Designing a nanobody against a gammaproteobacterial AMP-binding enzyme

The target was an AMP-binding enzyme from Gammaproteobacteria, or possibly one domain of it: MVKDKKEGFPSSYLTNESSLACQLKIIDGNLWIKSANGCTKFIKGDLDIDDAGFINTGDMVKIEKDRVFFLGRKSGSINVGGNKVMPEKVESVLEQHSYVVMAKVFSKANSVLGSLVACEIVLDQNAKGLPFKEVKREVLSFCKEELQLFEMPALVKVVEAIKINATGKKVRS

The starting binder was a nanobody, numbered sequentially like the target: EVQLVESGGGLVQAGGSLRLSCVASGIDLDFYLLAWYRQPPGNERDWVATIAWAQTKVADSVKGRFTVSRDNAKNTLYLQMNSLEPEDTATYYCWDEDEEIWGQGTLVTVSS

The predicted pose of the binder on its target:
């Protein structure tokens, strides 16, 4: 985990400097990692490992201005009319709004449109008691400034809580 | 409260055209997933058209004949129906997916 103040981590970690505890590389947006020790107590038969010992994490990332940013899990992407939507990106944008404590973004199947971007949001105390239509307007107006049109949540629900598993990740199913 | 009111239905001859309107109050339509459904005499409501943001889609049975659109300044959803056929006879409803609200419906009758 990167411990500096900025989002993401410095792209210099990708240069394979010998001072790092592990080596990182990006192939087609996928983050690959190789431990300096190489020793794990457990190697599962379905690990995606290359000839140099790098393991495909399944994390999608991008490089901007010398930093690497996490975009989401490759397996969790939503296909909207041929465009790939990363739920984690949309959740990050939703969670930037002062009304939203936490968001879960997922695919909702629609026999008509195929996959729709849907979200559940947990409201901050500052937004409890506001009419849903006002909350939706304010949050989606903010998202419209930050997201592509195909990434916009088509459906929004307010919920009391979002489940998180033992590793600190949202339960999407 | 959120309300949807359809209008523009009526009797029309086969081959004709009709435009249905659904006026919304209590919401800003720009931010909502909206649809048209129809219920032919007999029973079940069938999906006709959907609009979400800039995306639209119509049922295969009406593709090329029906168009869904909206006018945010008038807070109104439209269904333009061209080349009407007797099997298009139904009560037409607008639907708001988020609020789970139907309009009252407007009857369209297409005569031969």
């Amino acid at each position: 985990m990167v411990k500096d103040k900025k989002e993401g981590f410095p792209s210099s970690y990708l240069t394979n400097e010998s001072s790092l505890a592990c080596q990182l590389k990006i192939i087609d947006g996928n983050l690959w990692i190789k431990s300096a020790n190489g020793c794990t107590k457990f190697i599962k038969g379905d690990l995606d490992i290359d000839d140099a010992g790098f393991i495909n994490t399944g994390d999608m990332v991008k490089i901007e201005k010398d930093r690497v940013f996490f975009l989401g899990r490759k397996s969790g992407s939503i296909n909207v009319g041929g465009n790939k939507v990363m739920p984690e990106k949309v959740e990050s944008v939703l969670e930037q709004h002062s009304y939203v404590v936490m968001a879960k973004v997922f695919s909702k199947a629609n026999s008509v449109l195929g996959s729709l971007v849907a979200c559940e949001i947990v409201l901050d105390q500052n937004a409890k008691g506001l009419p849903f239509k006002e909350v939706k307007r304010e949050v989606l107006s903010f998202c419209k400034e930050e997201l592509q049109l195909f990434e916009m949540p088509a459906l929004v629900k307010v919920v009391e809580a979002i489940k998180i598993n033992a590793t600190g990740k949202k339960v999407r199913s | 409260e959120v309300q949807l009111v359809e209008s523009g239905g009526g009797l029309v001859q086969a081959g004709g055209s009709l435009r249905l309107s659904c006026v919304a109050s209590g919401i800003d339509l720009d931010f909502y997933l909206l649809a048209w459904y129809r219920q032919p005499p007999g029973n079940e409501r069938d999906w006709v058209a959907t609009i979400a943001w800039a995306q639209t889609k119509v049922a295969d049975s009406v593709k090329g004949r029906f168009t869904v659109s909206r006018d945010n300044a008038k807070n109104t959803l439209y269904l333009q129906m061209n080349s009407l056929e007797p099997e298009d006879t139904a009560t037409y409803y607008c639907w708001d997916e988020d609020e789970e609200i139907w309009g009252q419906g407007t009857l369209v009758t297409v005569s031969s």

The target site included a helix bearing basic K133, K136, R137 and K144 around L140, a largely nonpolar stretch from L149 to L155, and a loop carrying V112 and L113. The binder met it mainly through its CDR1, CDR2 and CDR3 loops. All structures and binding effects here came from computation, not measurement.

Step 1 made the replacement Q55R in CDR2, where glutamine had only grazed target V80. Judged against the baseline, the best design so far, it conferred about no change in predicted binding. Arginine rested against target V80 and L113 and hydrogen-bonded to the backbone of L113 and S115, perhaps only repaying the cost of immobilizing a long side chain. It was not kept.

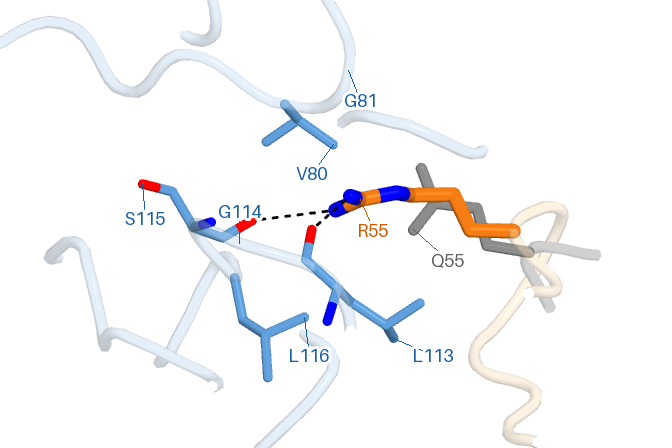
Q55R is shown near target V80, L113 and S115, with the old side chain gray, the new one orange and target residues blue. Throughout, dashed lines are the polar contacts of just the one model drawn; the text counts only contacts that most of the models share.

Step 2 was D30E in CDR1, where aspartate formed a salt bridge with target K144. After the replacement, predicted affinity was higher, and this design became the baseline. Glutamate kept the bridge, possibly reaching it more comfortably with its extra methylene.

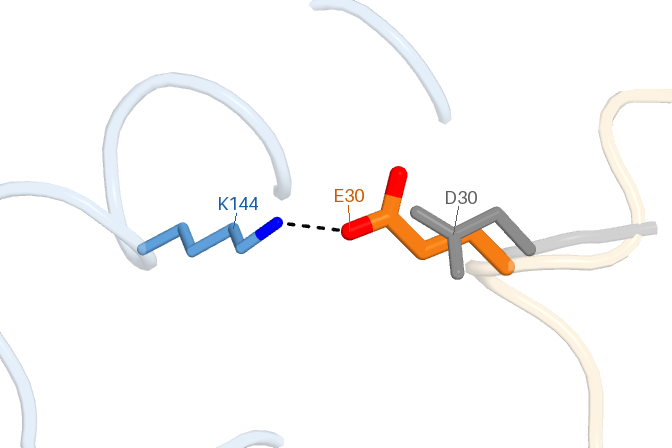
D30E is shown beside target K144.

Step 3 repeated Q55R, with glutamine now lying against target V80 and L113. This binder was expected to bind about as avidly as the baseline. Arginine made the same backbone hydrogen bonds as before, while binder W53 lost contact with target L149. Q55 stayed.

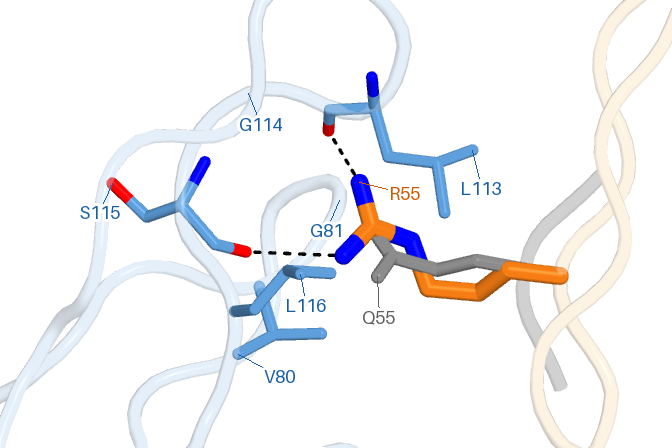
Q55R is shown with target V80, L113 and S115.

Step 4 was W53L in CDR2. Tryptophan had touched target L140, L149, M152 and A154 and hydrogen-bonded to the P153 backbone. Against the baseline, W53L left modelled binding about the same and was not adopted. Leucine retained target L149, M152 and A154, suggesting that covering this nonpolar patch did not require a large ring.

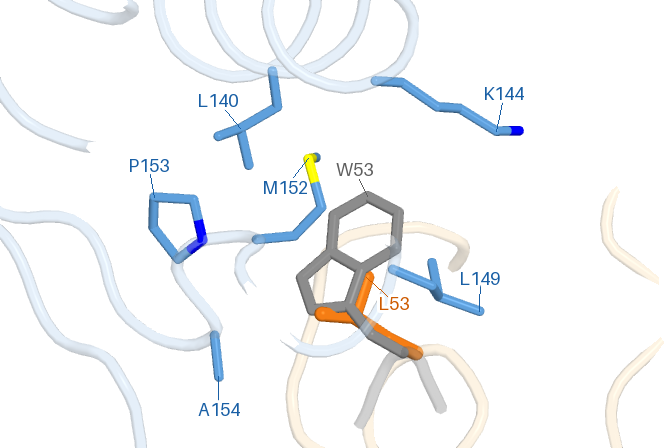
W53L is shown among target L140, L149, M152, P153 and A154.

Step 5 combined I27G+F31P+Y32L in CDR1. I27 had brushed target K133, and Y32 had leaned on target K136. F31 had contacted target R137, L140 and S141, with a backbone hydrogen bond to K136. Afterward, predicted affinity was about the same, and the baseline stood. G27 and P31 made no lasting contact, but L32 reached target K136, L140 and A154, possibly making up for the missing phenylalanine.

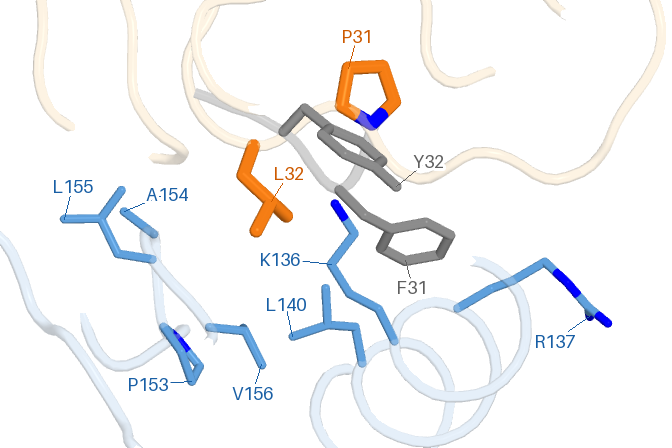
F31P+Y32L is shown with target K136, R137, L140 and A154.

Step 6 was E30K+Y32N+E99L. E30 had paired with target K144, Y32 had touched target K136, and E99 in CDR3 had skimmed target F132. This binder was expected to bind far less avidly than the baseline and was dropped. No reliable bound arrangement emerged. Removing two acids and adding a lysine near a basic helix plausibly hurt, although the replacements' effects could not be separated.

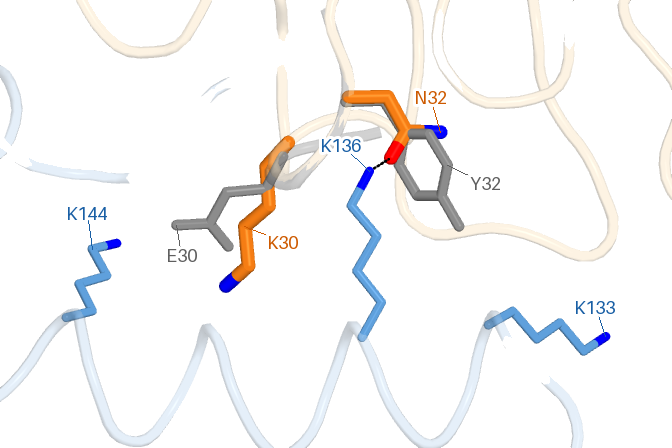
E30K+Y32N is shown with target K133, K136 and K144.

Step 7 made Y32K alone, replacing the ring that lay against target K136. Judged against the baseline, it greatly diminished predicted binding and was rejected. Again the binder could not be placed with confidence. Losing the ring's packing surface and bringing a positive charge beside the target's lysine probably both contributed.

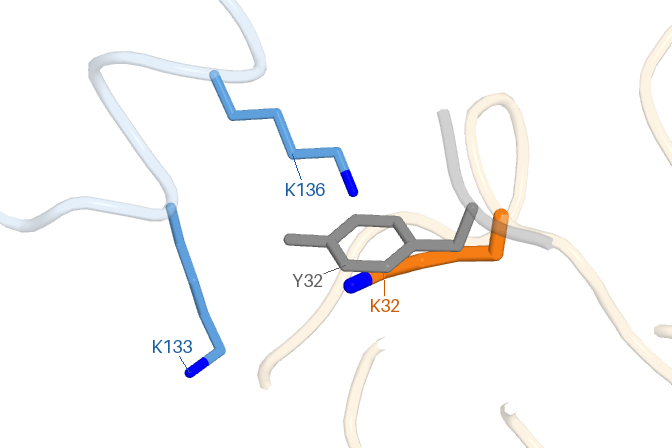
Y32K is shown near target K133 and K136.

Step 8 was G26R+D28G+Y32V. G26 had made a backbone hydrogen bond to target K133, D28 a salt bridge with target R137, and Y32 its contact with target K136. After these replacements, computed affinity was lower, so none was kept. R26 scarcely reached target K133, and G28 and V32 held no stable contacts. A new salt bridge from binder E99 to target K133 apparently could not cover the combined losses.

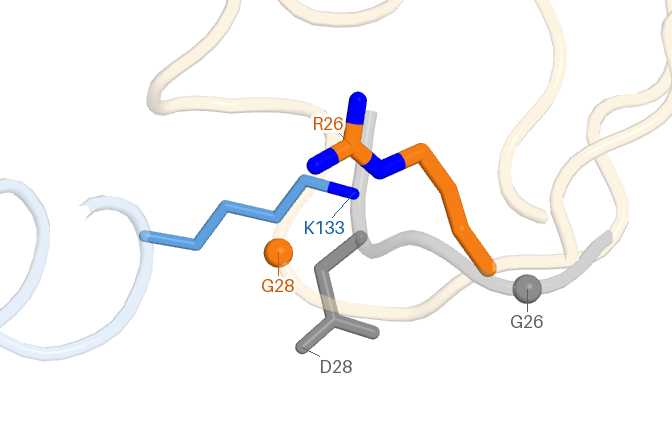
G26R+D28G is shown near target K133, with the old binder laid onto the new pose.

Step 9, F31V, removed the ring lying across target R137, L140 and S141. The binder was expected to bind less avidly than the baseline, so F31 stayed. Valine kept the backbone hydrogen bond and touched target K136 and L140, but not R137 or S141. It probably covered too little of the helix, with no leucine at binder position 32 to compensate.

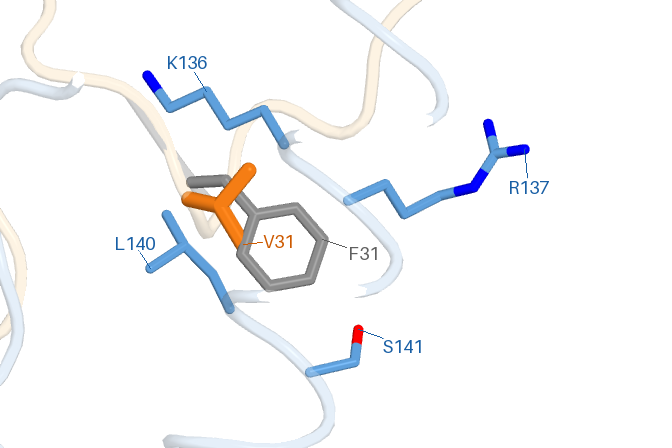
F31V is shown against target K136, R137, L140 and S141.

Step 10 was L33I in CDR1, where leucine touched target L155. Compared with the baseline, it greatly improved predicted binding and was carried forward. Isoleucine contacted both target A154 and L155, while binder A54 gained target F150 and binder Q55 hydrogen-bonded to the target's L113 backbone. Branching closer to the backbone may have fitted this nonpolar surface better and helped seat CDR2.

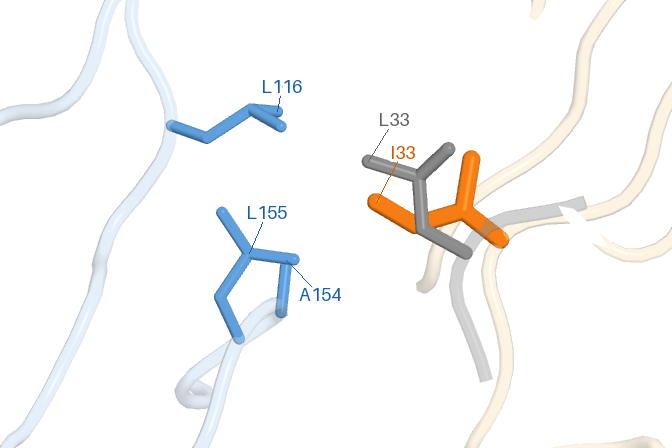
L33I is shown with target L116, A154 and L155.

Step 11 returned to Q55R, with glutamine touching target V80 and L113 and bonding to the latter's backbone. Afterward, modelled affinity was about the same, and the baseline was retained. Arginine added a hydrogen bond to the target's S115 backbone, perhaps offset by binder W53 and A54 losing target L149 and F150, respectively.

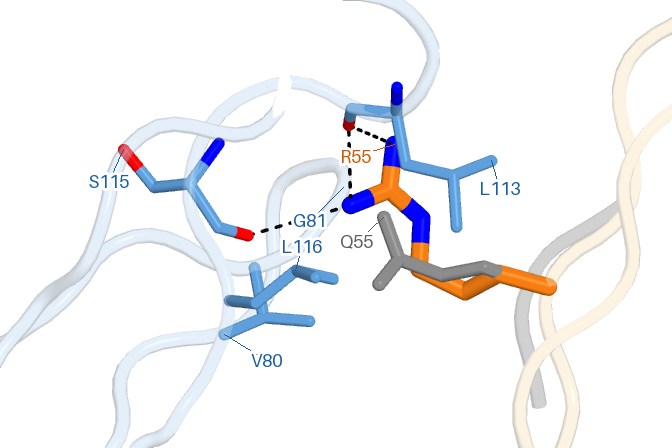
Q55R is shown beside target V80, L113 and S115.

Step 12 was D98N in CDR3, where aspartate formed a salt bridge with target K136. This binder was predicted to bind far less avidly than the baseline and was discarded. Asparagine instead touched target A154 and hydrogen-bonded to its backbone. The binder shifted, and its F31 lost the backbone bond to target K136. Since the two side chains are nearly the same size, the charge had probably served as an anchor.

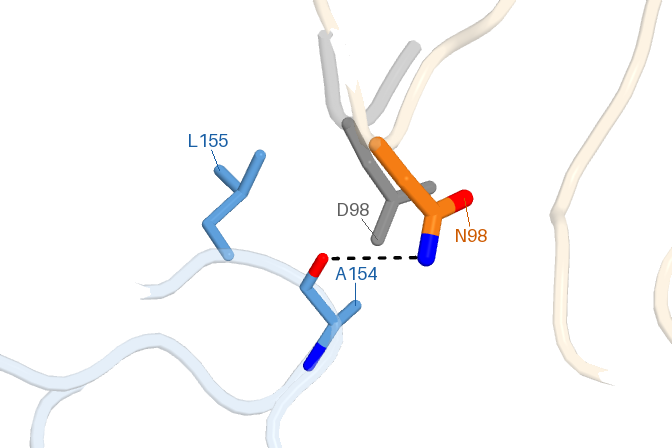
D98N is shown near target A154 and L155, with the old binder laid onto the new pose.

Step 13 combined W53Y+A54D+K57E in CDR2. W53 had contacted target K144, L149, M152 and A154 and bonded to the P153 backbone. A54 had touched target L149 and F150, and K57 target V112. Judged against the baseline, the set improved predicted binding, and all three were kept. Y53 lay against target M152, P153 and A154 and preserved the hydrogen bond, while D54 touched target L149 and E57 target V112. The added negative charge may have suited the basic site, although neither acid formed a salt bridge and no single replacement could be credited.

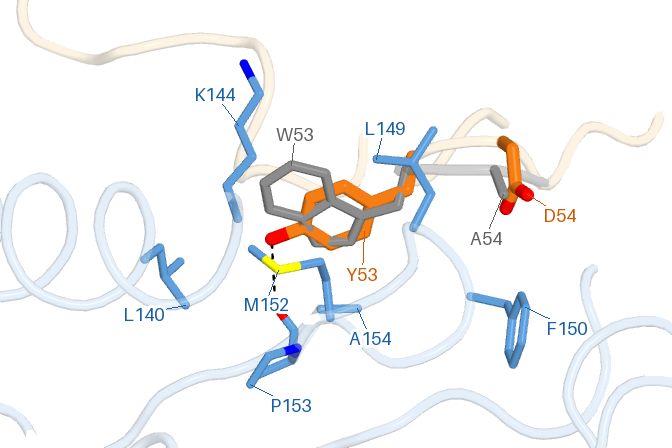
W53Y+A54D is shown with target L149, F150, M152, P153 and A154.

Step 14 applied D98N to this new baseline, where aspartate still paired with target K136. After it, computed affinity was far lower, and D98 stayed. Asparagine touched target A154, and the binder shifted again, its V2 and I27 leaving target K133. Acids elsewhere evidently did not substitute for this salt bridge.

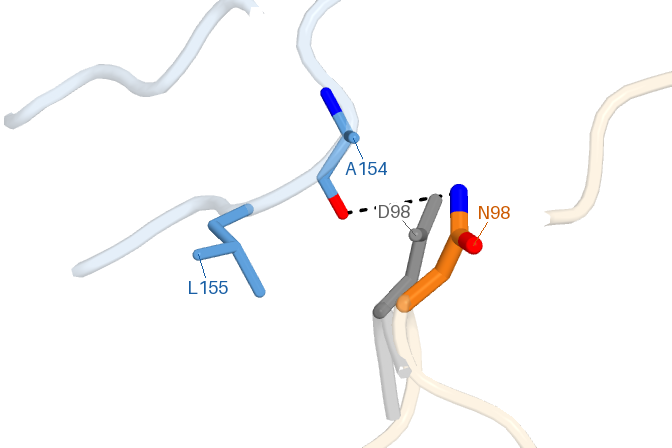
D98N is shown beside target A154 and L155, with the old binder superimposed on the new pose.

Step 15 was D54N, where aspartate rested against target L149. The binder was expected to bind far less avidly than the baseline and was rejected. Asparagine still touched target L149, so the local contact did not explain the drop. Longer-range electrostatics may have mattered, as may losses elsewhere, including binder F31 from target M152 and binder I33 from target A154.

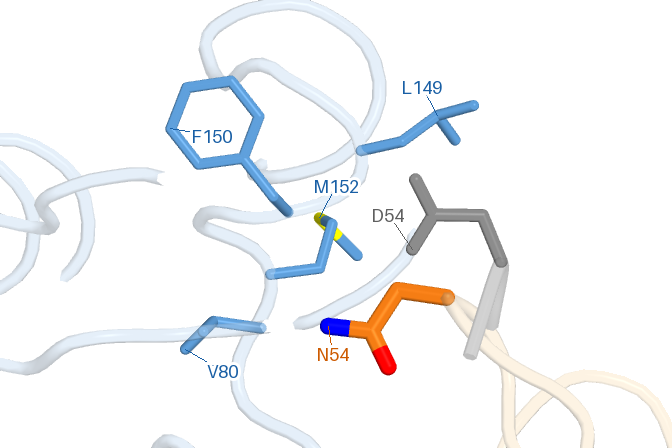
D54N is shown with target V80, L149, F150 and M152.

Step 16 was F31M+Y32E+T50S. F31 had covered target R137, L140, S141 and M152 and made its backbone bond to K136. Y32 had touched target K136, and T50 in CDR2 target V112 and L113. Against the baseline, the set greatly diminished predicted binding and was dropped. No dependable pose remained. Losing both aromatic rings was a plausible cause, although no replacement was isolated.

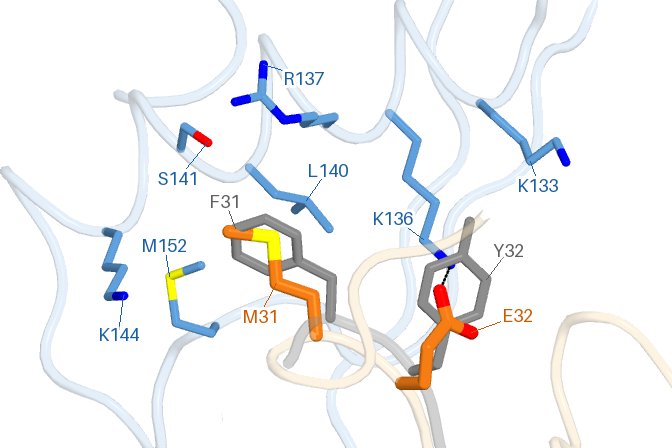
F31M+Y32E is shown with target K136, R137, L140, S141 and M152.

The best design came from step 13 and carried D30E+L33I+W53Y+A54D+K57E. Its interface was modelled with confidence, and its predicted binding was far better than at the start: EVQLVESGGGLVQAGGSLRLSCVASGIDLEFYILAWYRQPPGNERDWVATIAYDQTEVADSVKGRFTVSRDNAKNTLYLQMNSLEPEDTATYYCWDEDEEIWGQGTLVTVSS

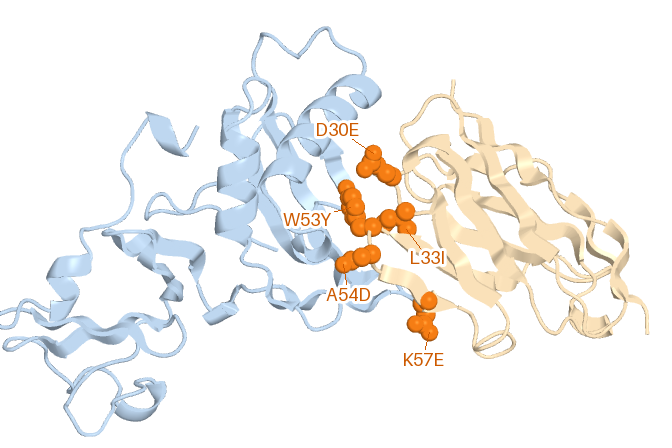
The whole final complex is shown with the target pale blue, the binder pale orange and side chains that differ from the start as orange spheres.

Overall, the predictions favored acidic binder residues facing the target's basic helix: D28 with R137, E30 with K144, E99 with K133 and, most clearly, D98 with K136. They also favored substantial nonpolar surface against that helix, supplied by binder F31 and Y32, and isoleucine at binder position 33 against target A154 and L155. In CDR2, they favored Y53, D54 and E57 together, although position 53 tolerated leucine earlier and arginine at 55 offered no gain. The binder changes they disfavored were neutralizing D98 or D54, placing lysine at 32, shrinking F31 without compensation, and stripping several CDR1 contacts with too little to replace them.